The binder covers a largely helical surface of a DUF2764 family protein from Marinifilaceae, where exposed hydrophobic side chains lie among many charged ones. The binder is a 75-residue miniprotein with three helices.

Target sequence: MSTVYLTCSLPTLYYNQIAPISLAEFYEEAGAQLSERNFEKLKSTDLQDVNGRNVQARMNSFWDLERGLKADLAEVRKARKGGQTPNVHTLPKSFADKNPLEREKVLLKIQWDALGDLEFGETFSFTGVLVYKLKLQILERLDSFDVKKGRQVLASIVNPAKEKEIV

Starting binder sequence: DEELFELIEEIFAQLVPIYPLIEEQGEEEGMTEEEIEEEVEDDYSSWAREQGLLTEEEAREIVKLILRIFRRLRR

Predicted complex (target, then binder):
Amino acid sequence: MSTVYLTCSLPTLYYNQIAPISLAEFYEEAGAQLSERNFEKLKSTDLQDVNGRNVQARMNSFWDLERGLKADLAEVRKARKGGQTPNVHTLPKSFADKNPLEREKVLLKIQWDALGDLEFGETFSFTGVLVYKLKLQILERLDSFDVKKGRQVLASIVNPAKEKEIV
Amino acid sequence: DEELFELIEEIFAQLVPIYPLIEEQGEEEGMTEEEIEEEVEDDYSSWAREQGLLTEEEAREIVKLILRIFRRLRR
Repeated sequence: MSTVYLTCSLPTLYYNQIAPISLAEFYEEAGAQLSERNFEKLKSTDLQDVNGRNVQARMNSFWDLERGLKADLAEVRKARKGGQTPNVHTLPKSFADKNPLEREKVLLKIQWDALGDLEFGETFSFTGVLVYKLKLQILERLDSFDVKKGRQVLASIVNPAKEKEIV
Repeated sequence: DEELFELIEEIFAQLVPIYPLIEEQGEEEGMTEEEIEEEVEDDYSSWAREQGLLTEEEAREIVKLILRIFRRLRR
């Protein structure tokens, strides 16, 4: 079992580009290379579960960031209902002016940059594997924001019959 | 008028990928479906108003219509 072998075998991830492997492909390779204990720790690490077990002390700063983001999101919701300016600490001040899709992209970029800082000097460690999974989840979420499909759905409502292509 | 149609199309196109995420987040916080939909309506109405094409009341009515269509398609 080798964390170094795993990290050397994984393709590089780039922000806002289609990931070269799926989460399922990542799990298959990680399951083959990691100890059973480390693989369970990896599976229990999830971008959406800030209250889950922190299986690696080096990840504490990331989960602190996640909790701060969640708190700021709650403040934005509360302030909007009260007609007040939200008092946010982690999110940019202009965050509340954005639509929900743009707000989620802001969140994902903040998370990505924090993971990049955290992985410095951790390329071949188990922390690096945890960061890789979280980055992969970010890319999958970004890829799901395909507004072109939404436009296709709307077009099908307006013109449900097949269109002639013959001129 | 074409700018208005483009705004409407954009809101609908965004709802397709983002609404399931908003539902997941709202359910984690104990929100009802009605509360979740109201929040989406408020957010997109405010955003649409800021685009400079509509009054707040006009934006809210248009977003309500978009959400009605969107819900029908999800069924």

All structures and binding effects described here are computed predictions, and none has been measured. At the outset, the binder's first helix runs along the target from I157 past G150 and F145 to R141, while its second faces the target's R77, R80, P100 and R103. Each design mutates the best binder so far, the template, and is compared with it.

V16Y with D43S is predicted to boost binding. On the first helix, valine touches only the target's G150, whereas tyrosine also reaches V153, plausibly because glycine leaves room for a ring. On the second, serine trades aspartate's salt bridges to the target's R80 and R103 for a hydrogen bond to R103. Either mutation could be responsible, and both enter the template.

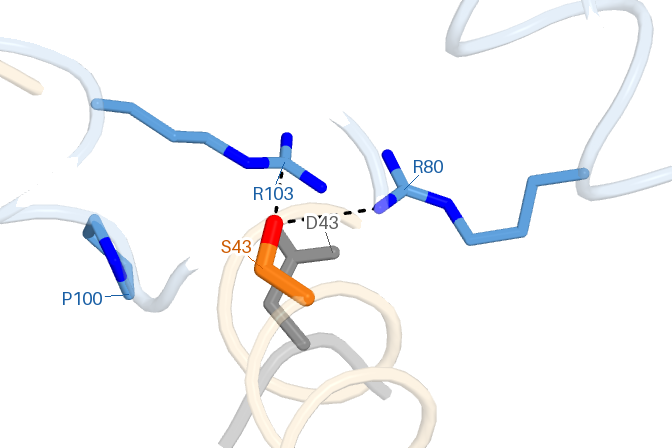
D43S, with the old side chain in gray, the new one in orange and the target's R80, P100 and R103 in blue. Dashes in these pictures mark polar contacts in a single prediction; a bond that most other predictions lack is treated as absent in the text.

Combining L21A, Y44M and S46G is predicted to diminish binding. Leucine 21 rests against the target's E104, R141 and F145, but alanine only grazes the latter two, probably leaving that patch underfilled. Methionine keeps the tyrosine's contacts, and serine 46 had little contact to lose. The template stands.

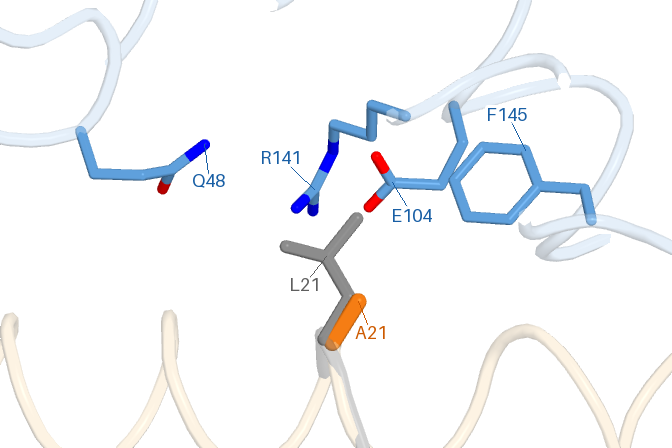
L21A beside the target's Q48, E104, R141 and F145.

Y16V, Q25E and S43D together bring a large predicted drop in binding. The two reversions give up the target's V153 and restore the salt bridges to its R80 and R103. Glutamate 25 also puts a negative charge near the target's E104, a likely added cost. None is kept.

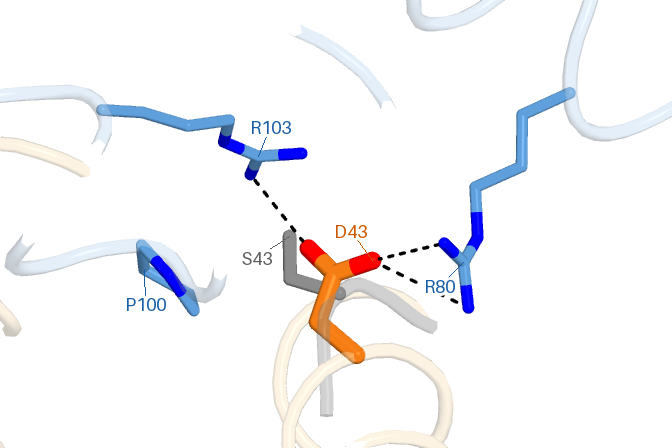
S43D with the target's R80, P100 and R103.

With P17Y and E39D, predicted binding falls sharply. Tyrosine 17 leaves the target's D146 for R141 and S144, hydrogen bonding to the arginine, while the binder's L21 loses the target's F145. The ring may be crowding its neighbor. Aspartate 39 adds a salt bridge to the target's R80, but the pair is discarded.

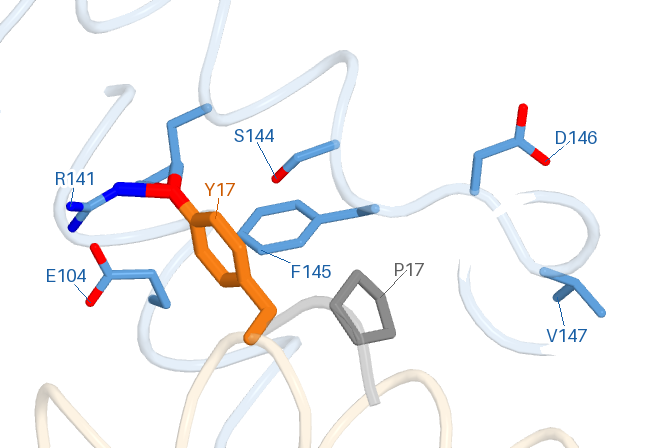
P17Y among the target's E104, R141, S144, F145, D146 and V147.

E3L, Y16V, S43D and L53P are predicted to diminish binding greatly, so the template stays. Binder positions 3 and 53 make no lasting target contact before or after. The reversions again exchange contact with the target's V153 for salt bridges, suggesting that Y16 and S43 are the better pairing, though proline might also disturb the binder's loop.

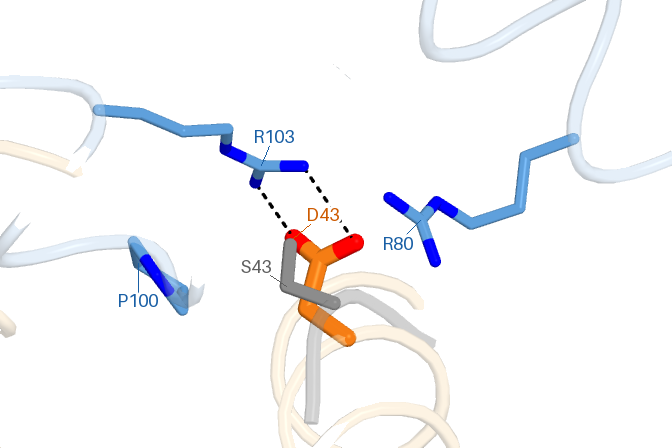
S43D shown against the target's R80, P100 and R103.

The model expects D42N with S46N to diminish binding, and neither is adopted. Asparagine 42 gains a hydrogen bond involving backbone at the target's R80 but cannot keep aspartate's salt bridge to K81. Position 46 stays marginal, so the lost charge is the likelier cause.

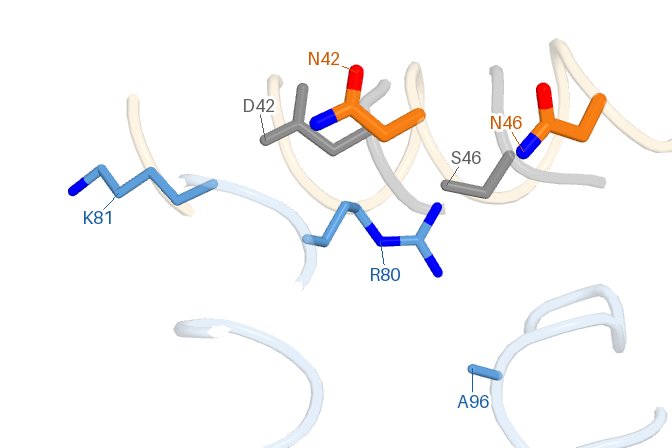
D42N and S46N near the target's R80, K81 and A96.

A steep loss of binding is predicted for E38W, D42E and W47Y. Glutamate 42 keeps its charge yet loses the target's K81 and only brushes R80. Tyrosine 47 hardly reaches the target's N99, where tryptophan lay against both K98 and N99, and the new tryptophan at 38 finds little to hold. The second helix seems to lose its footing, and the template is unchanged.

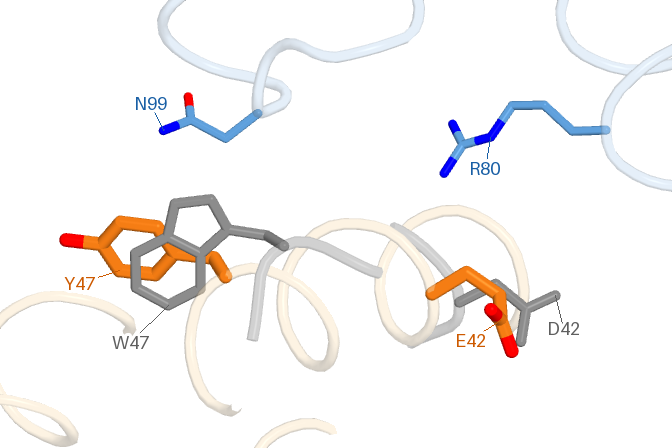
W47Y and D42E by the target's R80 and N99, with the old binder superposed on the new pose.

A13H, Q14V and W47Q are predicted to diminish binding severely and are dropped. The binder cannot be placed reliably, so the new contacts are unknown. In the template, A13 nestles against the target's V147, G150 and R151, Q14 hydrogen bonds to its N99, and W47 covers its K98 and N99. Any of these could matter.

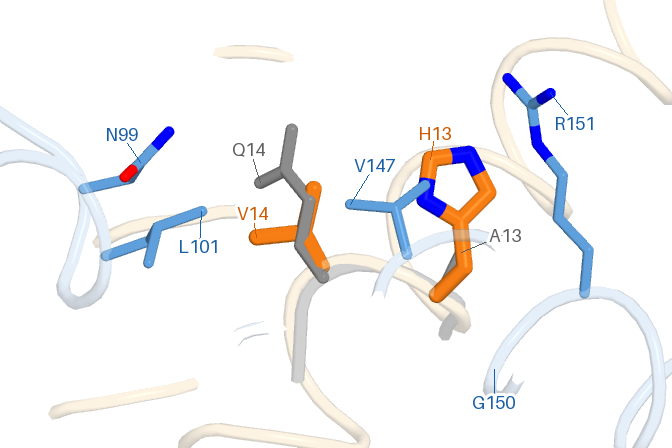
A13H and Q14V with the target's N99, L101, V147, G150 and R151.

For A13V, Q14R, Q25S and E50Y, predicted binding also drops heavily, and the template is retained. The placement is again too uncertain to interpret. Both this design and the previous one enlarge A13 and replace Q14, which casts suspicion on that turn of the first helix without separating the two positions.

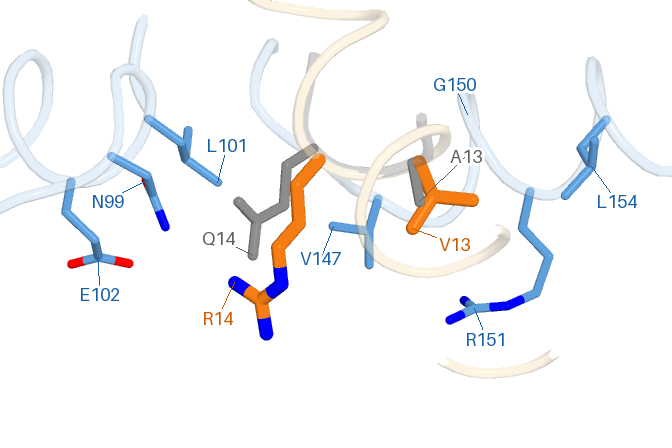
A13V and Q14R with the target's N99, L101, E102, V147, G150, R151 and L154.

L21Y, Q25R, E29M and E50Q are predicted to boost binding. Tyrosine 21 lies against the target's R141 and F145, and arginine 25 forms a salt bridge with its E104, which glutamine scarcely reached. Methionine 29 swaps a salt bridge to the target's R77 for contact with K70, L73 and A74. Glutamine 50 removes a negative charge beside the target's D97. Each is chemically sensible, and the four enter the template together.

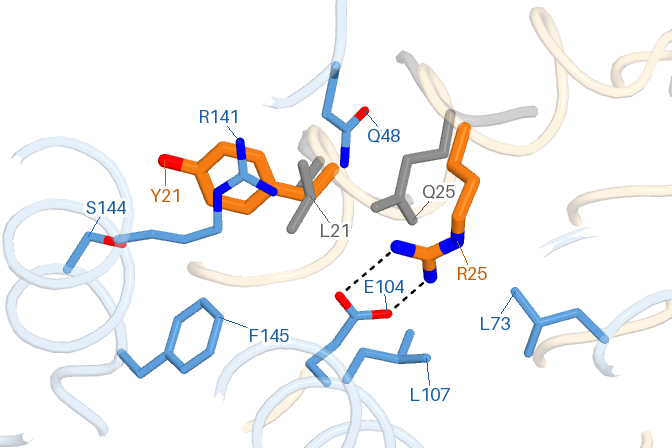
L21Y and Q25R amid the target's Q48, L73, E104, L107, R141, S144 and F145.

Pairing M31I with L73M diminishes predicted binding, and both are left behind. In the binder's loop, isoleucine 31 keeps contact with the target's R77. On the third helix, methionine 73 only skims the target's I157, where leucine sat firmly. That looser fit may contribute, as may salt bridges lost from the binder's E38 and E39.

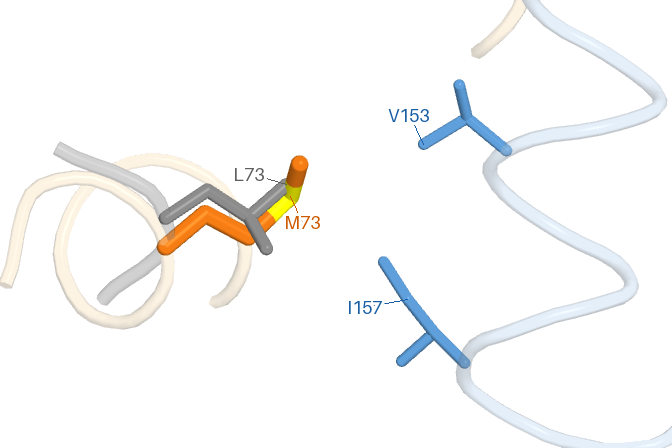
The binder's L73M opposite the target's V153 and I157.

F12M, A13E, I22W and E28A are expected to diminish binding substantially. Methionine 12 loses phenylalanine's hold on the target's V153 and L154, and alanine 28 gives up a salt bridge to its K70. Glutamate 13 pairs with the target's R151, but the binder's E10 loses that same partner. Tryptophan 22 gains the target's P100 and R103, evidently without offsetting the rest. The template stays.

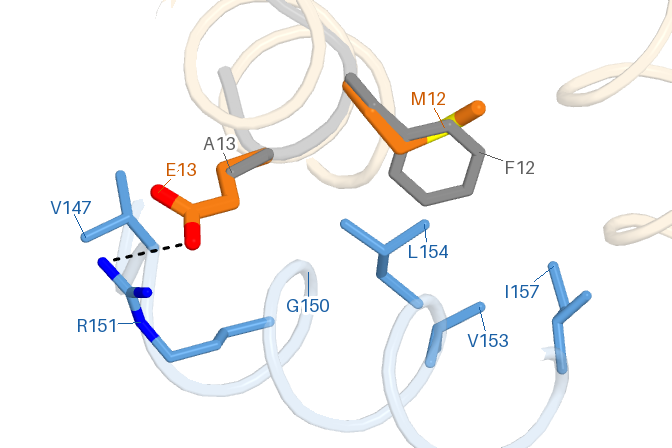
A13E and F12M facing the target's V147, G150, R151, V153, L154 and I157.

Predicted binding is much weaker with A13M, Y21D and Y44L, which are not carried forward. Methionine 13 loses the target's G150, as though a longer side chain holds the helices apart. Aspartate 21 makes a salt bridge to the target's R141 but abandons F145, and leucine 44 keeps the target's P100 while losing N99.

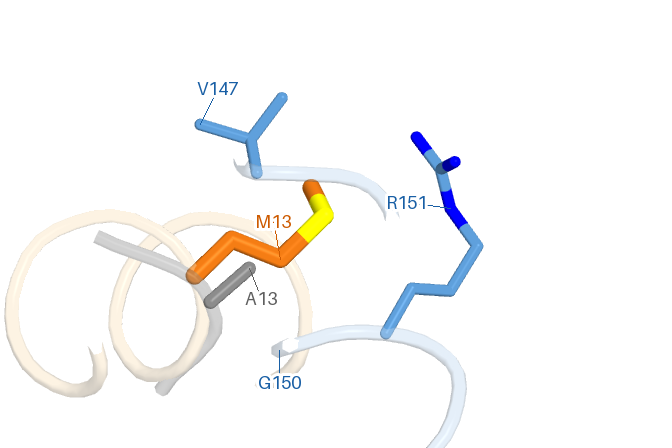
A13M next to the target's V147, G150 and R151.

P17I, I22L and Y44T yield a predicted boost in binding and become part of the template. Proline 17 touches only the target's F145, while isoleucine also reaches L101, D146 and V147. It probably fills this hydrophobic spot better, without straying toward R141 as tyrosine did, and may regularize the helix. Leucine 22 settles against the target's E104, and threonine 44 retains its P100. The binder's Q14 also gains a hydrogen bond to the backbone of the target's L101.

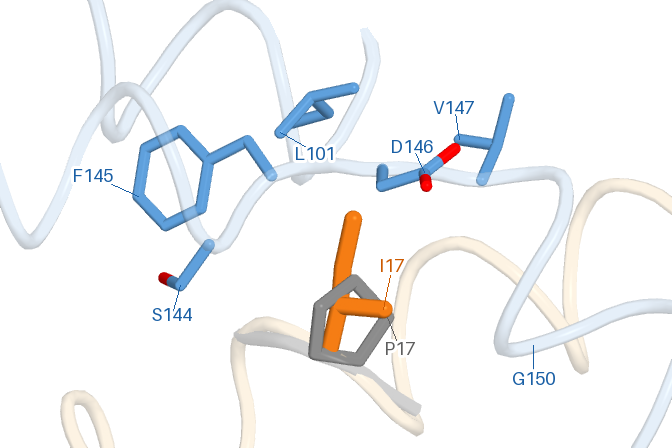
P17I surrounded by the target's L101, S144, F145, D146, V147 and G150.

The prediction for F12M, Y16V and Q50K is diminished binding, leaving the template in place. Methionine 12 keeps the target's L154 but loses V153 and I157. Valine 16 does touch the target's G150, V153 and L154, and lysine 50 pairs with its D97. Those contacts apparently cannot replace two aromatic rings.

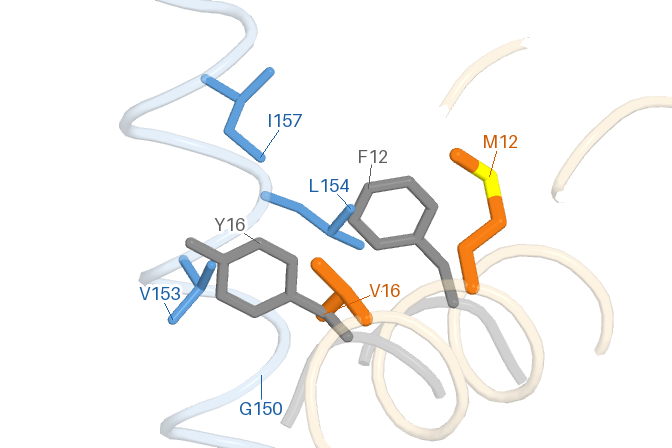
Y16V and F12M over the target's G150, V153, L154 and I157.

E9Q, Y21F, M31F and Q50V are also predicted to diminish binding and are set aside. Phenylalanine 21 keeps the ring contacts but lacks the hydroxyl that, in this template, bonds to the target's S144. Glutamine 9 loses the target's R151, phenylalanine 31 moves from its R77 to L73 and A74, and valine 50 makes no lasting contact. Several small losses may be adding up.

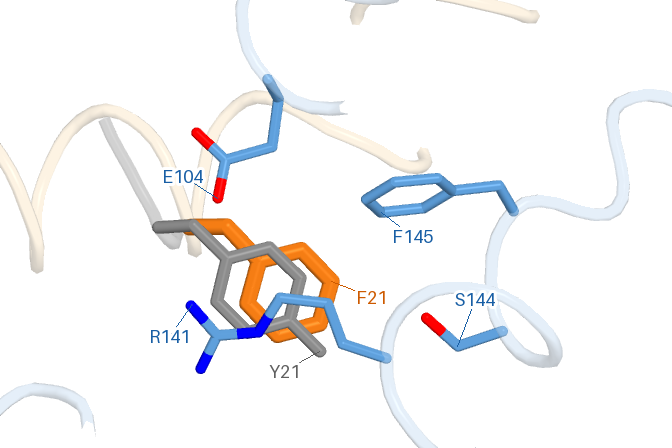
Y21F alongside the target's E104, R141, S144 and F145.

E35W, S43F and W47H are predicted to diminish binding by a wide margin, and the template holds. Histidine 47 loses tryptophan's contacts with the target's K98, N99 and P100. Phenylalanine 43 moves onto that N99 and P100 but forfeits serine's hydrogen bond to R103. Tryptophan 35 gains the target's L73 and R77, seemingly too little compensation.

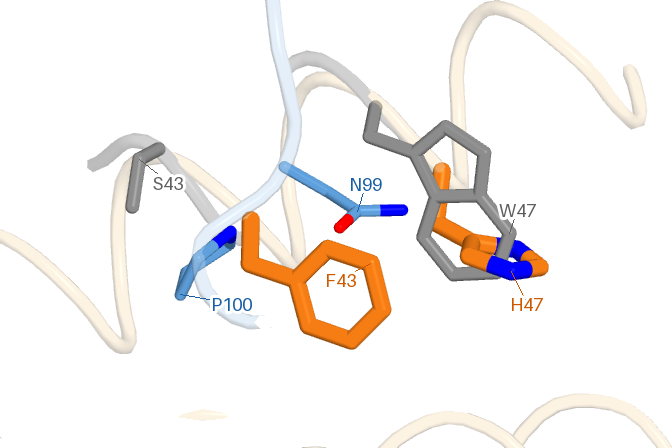
W47H and S43F at the target's N99 and P100, with the old binder overlaid on the new pose.

The best design therefore carries V16Y, P17I, L21Y, I22L, Q25R, E29M, D43S, Y44T and E50Q. It is predicted to bind far better than the starting binder, and its modelled interface is confident.

Final binder sequence: DEELFELIEEIFAQLYIIYPYLEERGEEMGMTEEEIEEEVEDSTSSWARQQGLLTEEEAREIVKLILRIFRRLRR

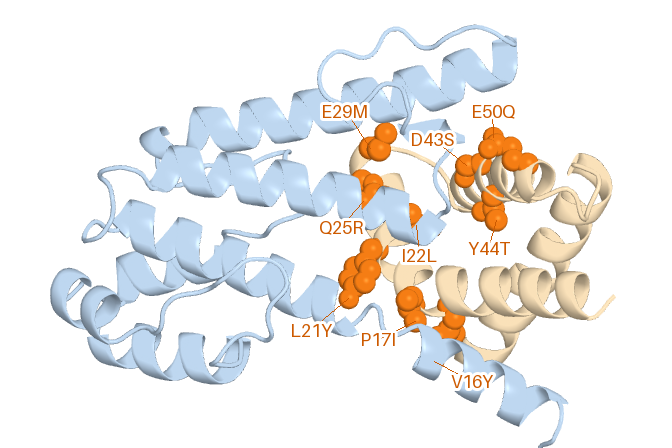
The whole final complex, with the target in pale blue, the binder in pale orange and side chains that differ from the start as orange spheres.

Because mutations always came in groups, the preferences at individual positions are inferences. The predictions favor a first helix that carries most of the interface, with aromatic F12 and Y16 over the target's G150–I157 stretch and a small A13 against its G150. Further along, they favor aliphatic I17 between the target's L101 and V147, Y21 against its R141, S144 and F145, positive R25 opposite its E104, and hydrophobic M29 by its K70 and A74. Support comes from the binder's small polar S43 at the target's R103, its broad W47 ring over K98–P100, and its L73 against I157.

The predictions disfavor enlarging binder position 13, placing tyrosine at 17, shrinking the side chains at 12, 16, 21 or 47, and setting acids beside the target's E104 or D97. A new salt bridge is no guarantee either, since several designs gain one while losing close nonpolar contact and are predicted to bind less well.